Side-chain replacements in a nanobody directed at UPF0102 protein E4100_07305

The target was UPF0102 protein E4100_07305 from Tissierellia.

Target sequence: MSNKNIGDEGEKLVLEYLRSNNYKIIYHNYRNQIGEIDIIAMDRDILVFIEVKTRNSKIYGRPSEAVNRRKQLKIINTSLLYIQTNKLNNIQIRYDVAEVYPLDNNKIIYIKNAFNAW

Starting nanobody, numbered sequentially rather than by an antibody scheme: ELQLVESGGGLVQAGGSLTVSCAASGRISGITVMGWSRQAPGKERELVAVIFSNGVINYADTVKGRFTISRDNAKNTLYLQMNSLKPEDTAMYYCAALDLDNDGVQYWGQGTQVTVSG

Here is the predicted structure of the unmutated complex.
Amino acid sequence: MSNKNIGDEGEKLVLEYLRSNNYKIIYHNYRNQIGEIDIIAMDRDILVFIEVKTRNSKIYGRPSEAVNRRKQLKIINTSLLYIQTNKLNNIQIRYDVAEVYPLDNNKIIYIKNAFNAW
Amino acid sequence: ELQLVESGGGLVQAGGSLTVSCAASGRISGITVMGWSRQAPGKERELVAVIFSNGVINYADTVKGRFTISRDNAKNTLYLQMNSLKPEDTAMYYCAALDLDNDGVQYWGQGTQVTVSG
């Protein structure tokens, strides 16, 4: 299975996870001139920007280290343009990470508030 | 160079209210994100609240509903209004800013102590 197919399957699993936890999916593979965001969803009244990480190991990483700082800043900047373009006001936001472990029975470790501006 | 100076900390009874302020001076253009973090003795620094240049606001779950962040652009001053204070809110409160256009360079104030008794 190619790396692209493994990543696509991981993202599908996260979408199913989110739906089963009552998230409303807004976008999958969102892109603008700044960057890309894997999943944009609503968790009740919170707009959530989700990075999906597929891990080829049964060894779990630390949640705070799942996405490097440069990638975190890119996601944040991309999300601000999304919010501006869609004219969203007075909205709460959150940045989450979903880790998928295909070699561990497709286990998902979902980390709310995985990173922020700091 | 951007400089941040906090003020307004002090001793307050549990259930009380307190507002801390952060005066920003120097290079302010290009600063996209400002906010508050806190550090209690023996604990890691944690995000409290952030405000983005487009008006988006994000709060830590532990303070949501009790704390309000705001900004006075005419005075270049950031505020954190803290209501329903608990002993767990005791910490050094730091003002911070992030320059997303400059590789995420961070600016921090010296902090102001908030102590909640009872």

All structures and binding effects below were computed, not measured, and await experimental confirmation.

(1) The first mutant carried Gly35Asp in the binder's CDR1, where the glycine had grazed target Trp118. Our model estimated that the replacement diminished binding, and the starting design was kept. No reliable pose emerged. A charged carboxylate was probably hard to accommodate beside the indole ring, where glycine had left room.

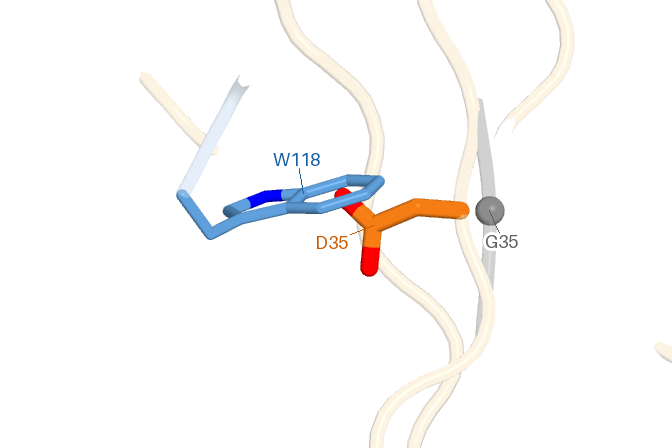
Gly35Asp near target Trp118, with the old residue in gray, the new side chain in orange and the target in blue. Dashes in these pictures mark polar contacts in a single prediction; only those that persist from model to model count as bonds in the text.

(2) Asp103Glu lengthened a CDR3 side chain that formed a salt bridge with target Arg70. Engineered into the starting design, it was predicted to preserve binding, and was not adopted. Glu103 lost the bridge and only brushed target Leu73. Elsewhere, binder Lys64 gained packing on target Gln92, while binder Leu100 lost its packing on target Leu73. The salt bridge seemed to contribute little.

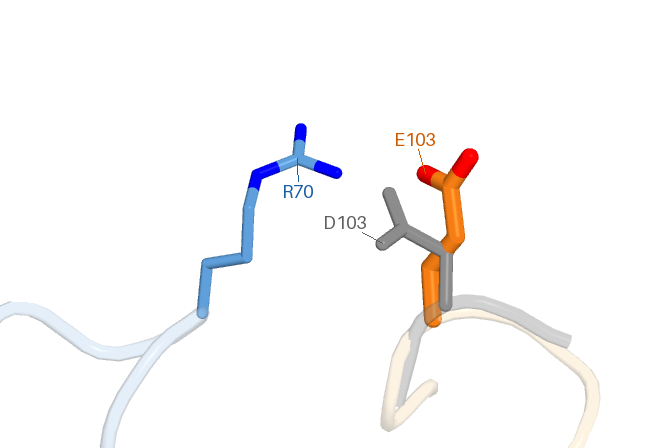
Asp103Glu with target Arg70.

(3) Asp103Gly removed the side chain that paired with target Arg70 altogether. When assessed, this mutant was predicted to perform like the starting design, which was again retained. Gly103 made only marginal contact with target Leu73. This too suggested a dispensable salt bridge, perhaps because pairing the charges barely repaid the cost of taking them out of water.

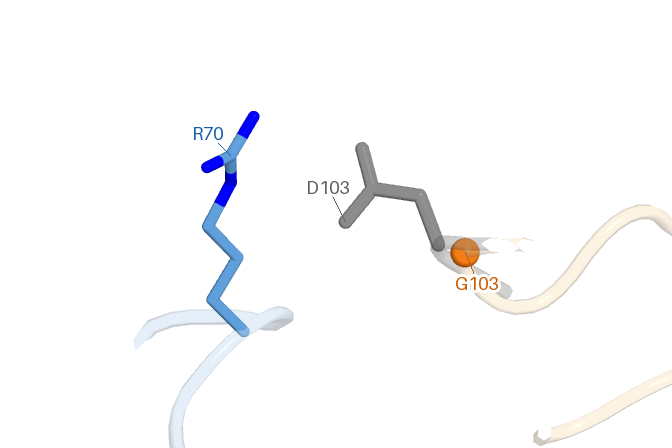
Asp103Gly with target Arg70.

(4) Thr32Met and Gly35Trp in CDR1 were combined with Val56Tyr in CDR2. The threonine and glycine had lightly touched target Leu80 and Trp118, respectively, and the valine had packed against target Ile83 and Ile93. The set made the binder inferior to the starting design in predicted binding and was dropped. The mutant could not be placed with confidence. All three side chains grew, so crowding was plausible, but no single replacement could be blamed.

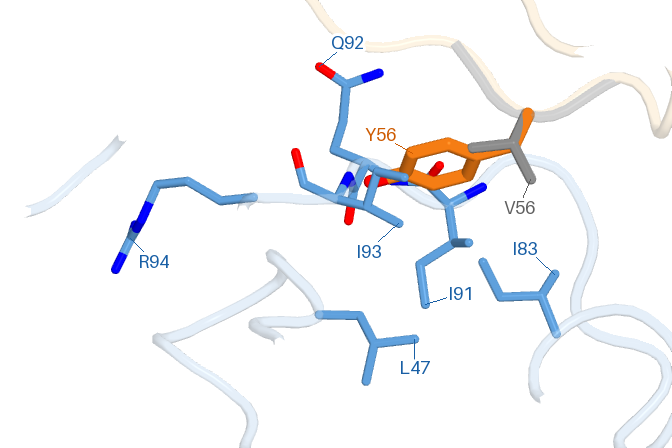
Val56Tyr overlaid on the earlier pose, near target Ile83, Ile91 and Ile93.

(5) Gly55Lys altered a CDR2 residue that had no consistent target contact. Predicted affinity increased greatly relative to the starting design, and this mutant became the best design so far. Lys55 formed a backbone-to-backbone hydrogen bond with target Asn90. Binder Val56 gained packing on target Ile91, and binder Leu98 took over from Leu100 against target Leu73. Since the new bond involved the main chain, the benefit may have come from steadying a flexible turn more than from adding charge.

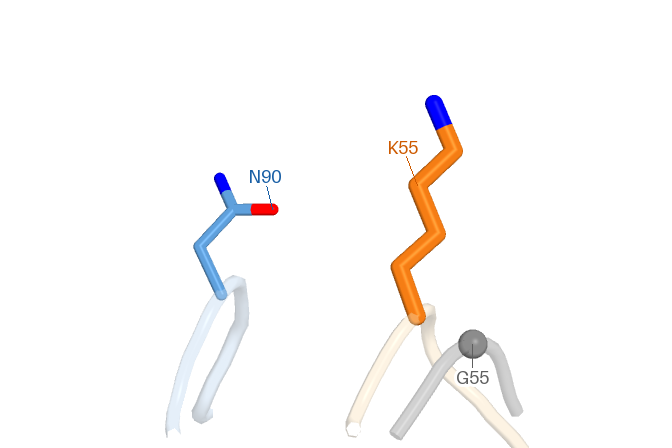
Gly55Lys with target Asn90.

(6) Phe52Leu, Tyr59Trp and Leu98Ile were introduced into the Lys55 design. Binder Phe52 had rested on target Leu80, Ile93 and Ala117, Tyr59 had grazed target Gln92, and Leu98 had packed against target Leu73, Ala117 and Trp118. Our model estimated that the combination sharply diminished binding, and it was discarded. The pose shifted: Leu52 lay against target Ile83 and Gln84, the Trp59 backbone hydrogen-bonded to target Gln92, and Ile98 kept only target Trp118. Despite some new contacts elsewhere, binder Val56 lost target Ile91 and Ile93, and binder Ser37 lost its hydrogen bond to target Trp118. The reshaped hydrophobic surface probably fitted less well.

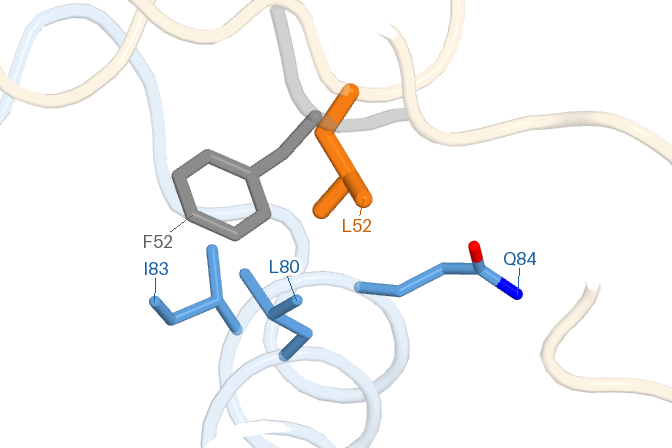
Phe52Leu, with the earlier binder overlaid on the new pose, near target Leu80, Ile83 and Gln84.

(7) Gln106Lys changed a CDR3 residue in slight contact with target Arg69, Ala117 and Trp118. Engineered into the best design so far, it was predicted to loosen binding and was not kept. Lys106 packed on target Trp118 and hydrogen-bonded to its backbone, but brought a positive charge close to target Arg69. The bond from binder Ser37 to target Trp118 also disappeared. These costs may have outweighed the added contacts.

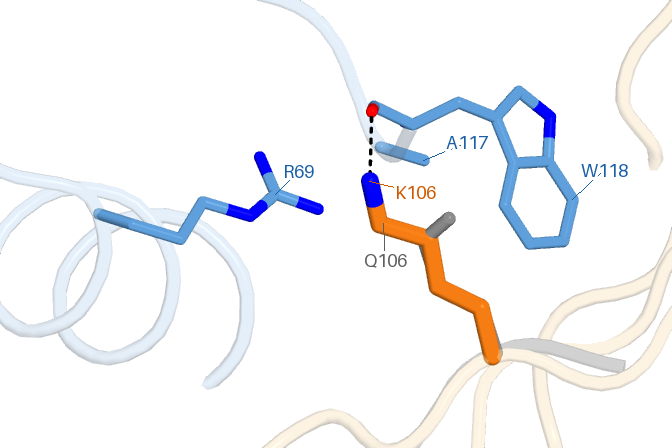
Gln106Lys with target Arg69, Ala117 and Trp118.

(8) Gly104Asp added a carboxylate in CDR3, where the glycine had skimmed target Leu73. On assessment, the mutant was predicted to underperform the best design so far by a wide margin, and was set aside. Its pose was uncertain. The loop may have needed glycine's flexibility, or the charge may have sat poorly beside the target's leucine.

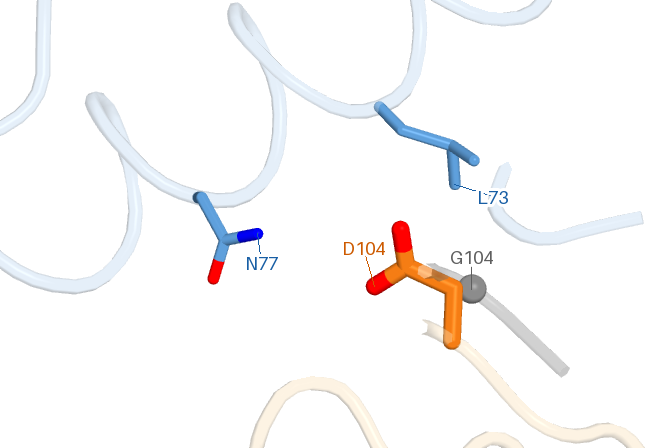
Gly104Asp with target Leu73 and Asn77.

(9) Ile28Thr in CDR1 and Asp101Leu in CDR3 accompanied the reversion Lys55Gly. Of the old residues, only Lys55 had a persistent contact, its backbone bond with target Asn90. In terms of modelled binding, the mutant was far inferior to the best design so far and was rejected. No dependable pose was obtained. The loss was consistent with the earlier benefit of Lys55, although the other two replacements could have contributed.

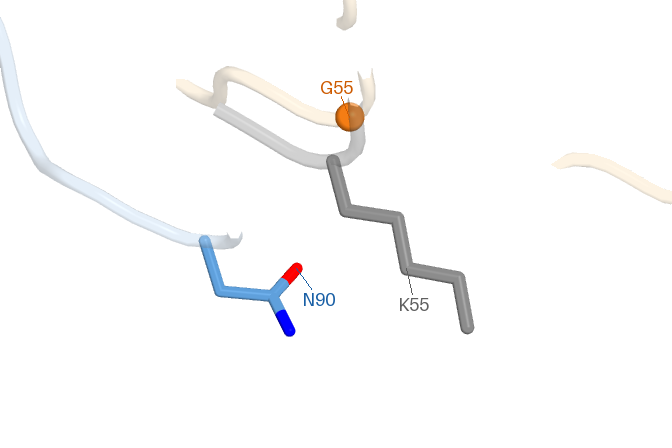
Lys55Gly with target Asn90.

(10) Ala97Tyr enlarged a CDR3 residue at the edge of target Trp118. Computed affinity decreased relative to the best design so far, so alanine stayed. The tyrosine likewise made only glancing contact with that tryptophan, and the contacts did not explain the decline.

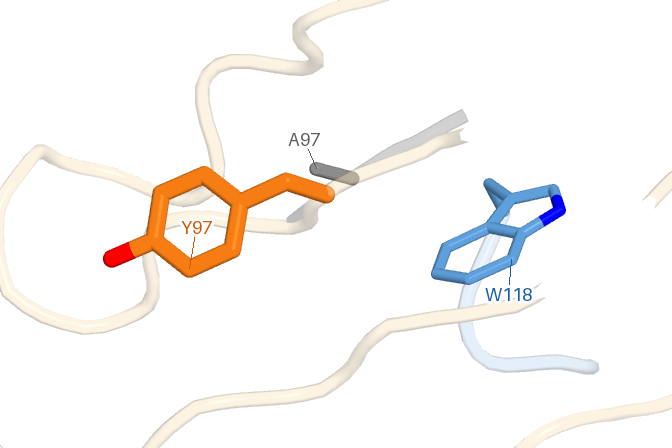
Ala97Tyr with target Trp118.

(11) Leu98Phe put an aromatic ring in place of the CDR3 leucine that lay against target Leu73, Ala117 and Trp118. Our model estimated that it greatly diminished binding, and leucine was retained. The mutant had no well-defined pose. Together with the isoleucine in mutant 6, which was not tested alone, this suggested that the site required leucine's shape as well as its hydrophobicity.

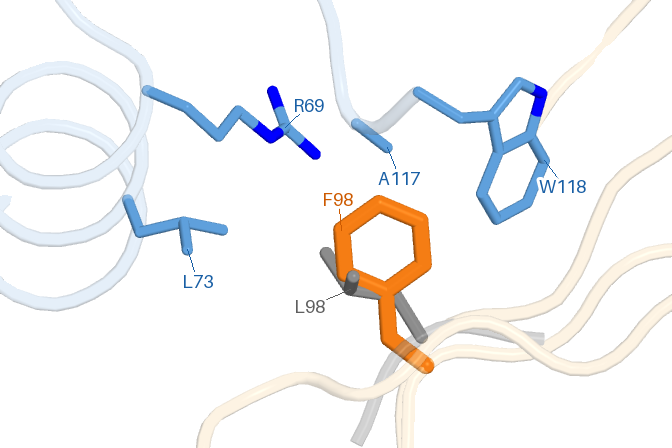
Leu98Phe overlaid on the earlier pose, among target Arg69, Leu73, Ala117 and Trp118.

(12) Asp103Ile replaced an aspartate that, in the Lys55 design, only brushed target Leu73. Built into that design, it was predicted to loosen binding severely and was dropped. No trustworthy pose was found. Because glutamate and glycine had been tolerated in the starting design, loss of charge was an unlikely cause. The β-branched isoleucine may instead have distorted CDR3.

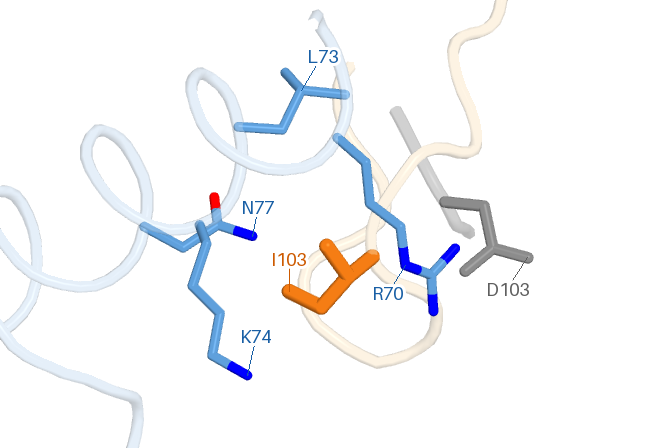
Asp103Ile with target Arg70, Leu73, Lys74 and Asn77.

(13) Lys55Ser, Asn58Phe and Leu100Tyr were made together. Binder Lys55 had bonded to the backbone of target Asn90, and Leu100 had packed on target Ile76 and Asn77. Binder Asn58 had lain against target Gln92 and Ile93, hydrogen-bonding to the latter's backbone. The mutant was predicted to fall far short of the best design so far and was not pursued. Its placement was unresolved. Phenylalanine could not supply the asparagine's hydrogen bond, and either new ring might have crowded the interface, but the effects could not be separated.

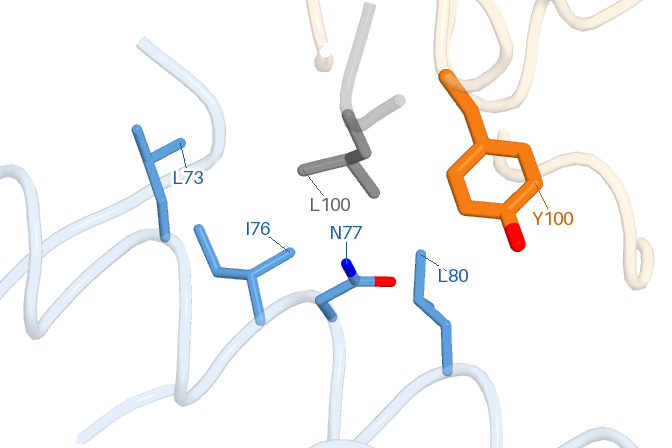
Leu100Tyr overlaid on the earlier pose, near target Leu73, Ile76, Asn77 and Leu80.

(14) Gly35Phe, Ser53Tyr and Ala97Met enlarged one small residue in each CDR. The glycine and alanine had grazed target Trp118, and the serine target Leu80. The combination made the binder far inferior to the best design so far in expected binding and was abandoned. No convincing pose resulted. As in mutant 4, the added bulk may have exceeded the available space.

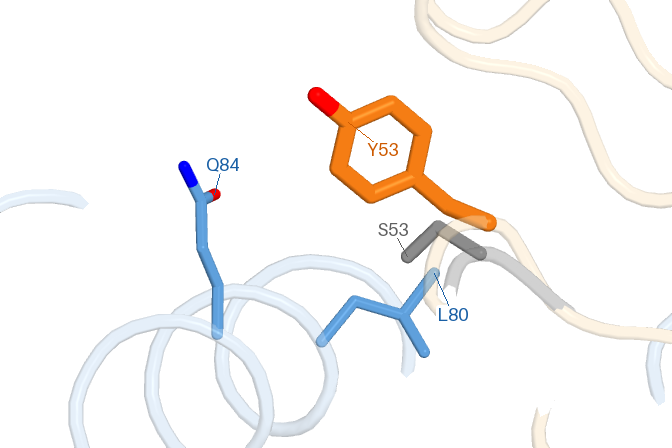
Ser53Tyr overlaid on the earlier pose, near target Leu80 and Gln84.

(15) Ser53Gly and Ile57Thr in CDR2 were combined with Asp103Trp. Binder Ser53 and Asp103 had lightly touched target Leu80 and Leu73, respectively, while Ile57 had shared a backbone hydrogen bond with target Ile91. Predicted affinity increased relative to the best design so far, and all three replacements were carried forward. Thr57 paired its backbone with both Ile91 and Ile93 of the target. Binder Asn58 gained hydrogen bonds to target Asn113 and Asn116 but stopped packing on target Ile93. Gly53 made no lasting contact, and Trp103 only skimmed target Leu73. Better strand pairing was a plausible explanation, although no replacement could be credited alone.

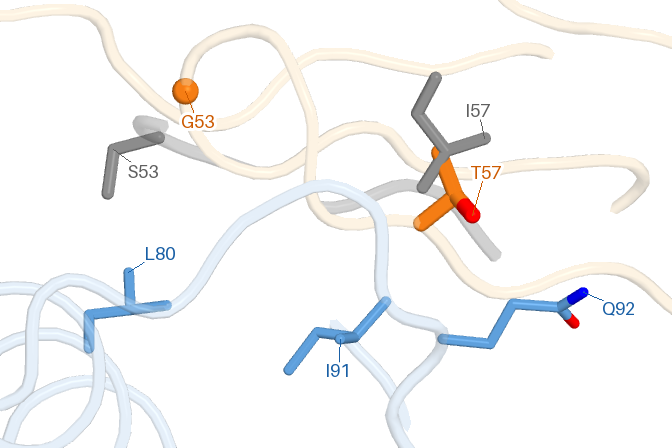
Ile57Thr and Ser53Gly with target Leu80, Ile91 and Gln92.

(16) Phe52Leu was tested alone in the new background, where the ring packed against target Leu80, Ile93 and Tyr95. Our model estimated that it strongly diminished binding, so phenylalanine remained. The complex could not be modelled reliably. Leucine was probably too small to span this hydrophobic patch between helix and strand, which may also have contributed to the result for mutant 6.

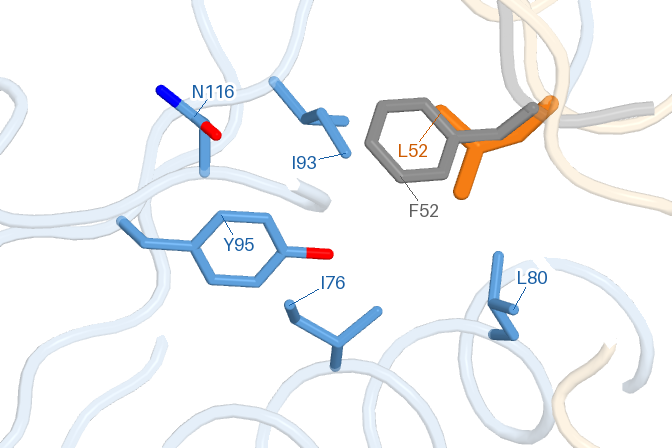
Phe52Leu with target Ile76, Leu80, Ile93, Tyr95 and Asn116.

(17) Gln106Lys was revisited, with the glutamine still in slight contact with target Arg69, Ala117 and Trp118. Engineered into the best design so far, it was again predicted to loosen binding and was left out. Lys106 packed on target Trp118, this time without a close approach to target Arg69. Direct repulsion therefore seemed an incomplete explanation, and the contacts offered no other.

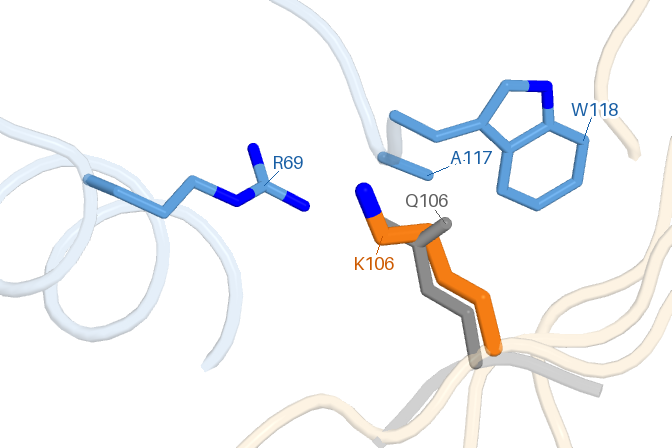
Gln106Lys beside target Arg69, Ala117 and Trp118.

(18) Phe52Leu, Asn58Gln and Leu98Phe were combined. Binder Phe52 had packed on target Leu80, Ile93 and Tyr95, and Leu98 on target Leu73, Ala117 and Trp118. Binder Asn58 had hydrogen-bonded to target Asn113, Asn116 and the Ile93 backbone. When assessed, the mutant was predicted to underperform the best design so far substantially, and was discarded. No credible pose emerged. Phe52Leu and Leu98Phe had each been very damaging alone, so little could be inferred about Asn58Gln.

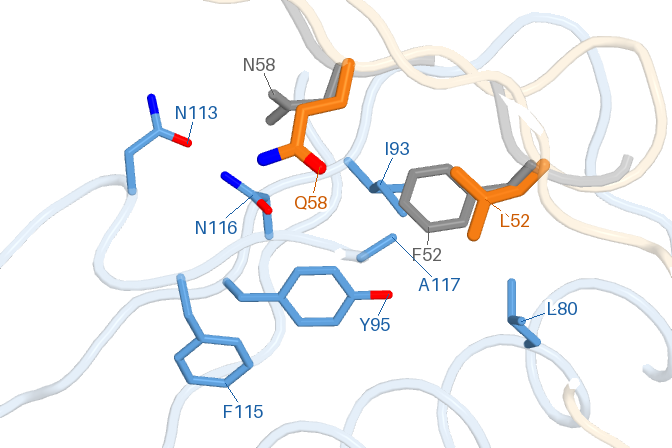
Asn58Gln and Phe52Leu near target Leu80, Ile93, Tyr95, Asn113 and Asn116.

(19) Asn58Ser shortened the CDR2 side chain that bonded to target Asn113, Asn116 and the Ile93 backbone. In terms of predicted binding, it made the binder superior to the best design so far and was adopted. Ser58 kept the hydrogen bonds to target Ile93 and Asn116 and also packed on that isoleucine, while binder Asp61 took over bonding to target Asn113. The smaller polar side chain probably allowed a closer fit.

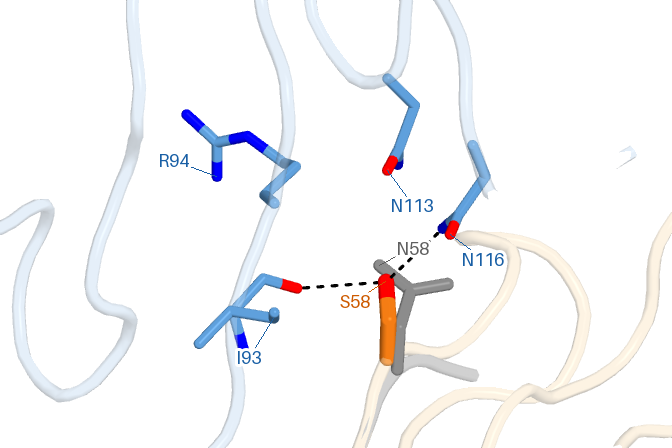
Asn58Ser with target Ile93, Arg94, Asn113 and Asn116.

Mutant 19 was the best design overall, carrying Ser53Gly, Gly55Lys, Ile57Thr, Asn58Ser and Asp103Trp. It was predicted to bind far better than the starting nanobody, and its interface was modelled with confidence.

Final sequence: ELQLVESGGGLVQAGGSLTVSCAASGRISGITVMGWSRQAPGKERELVAVIFGNKVTSYADTVKGRFTISRDNAKNTLYLQMNSLKPEDTAMYYCAALDLDNWGVQYWGQGTQVTVSG

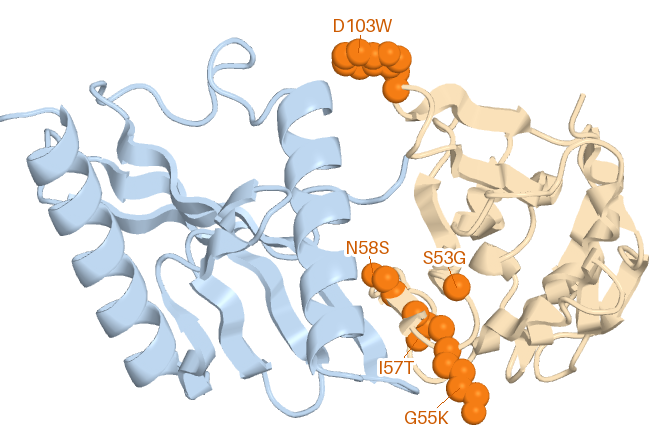
The final complex, with the target in pale blue, the binder in pale orange and side chains that differ from the start as orange spheres.

The predictions favored a binder whose CDR2 backbone, at Lys55 and Thr57, paired with target Asn90, Ile91 and Ile93. Lysine was strongly preferred to glycine at binder position 55, and a small hydrogen-bonding side chain suited position 58. Hydrophobic packing came from an aromatic Phe52 on target Leu80 and Ile93, Val56 on target Ile83, Ile91 and Ile93, and Leu100 on target Ile76 and Asn77. Binder Leu47, Ala96, Leu98 and Trp108 surrounded target Trp118, with binder Ser37 supplying a hydrogen bond.

A salt bridge to target Arg70 appeared unnecessary. On the binder, the predictions favored keeping positions 35, 97 and 104 small, and avoiding leucine at 52, phenylalanine at 98, isoleucine at 103 and lysine at 106.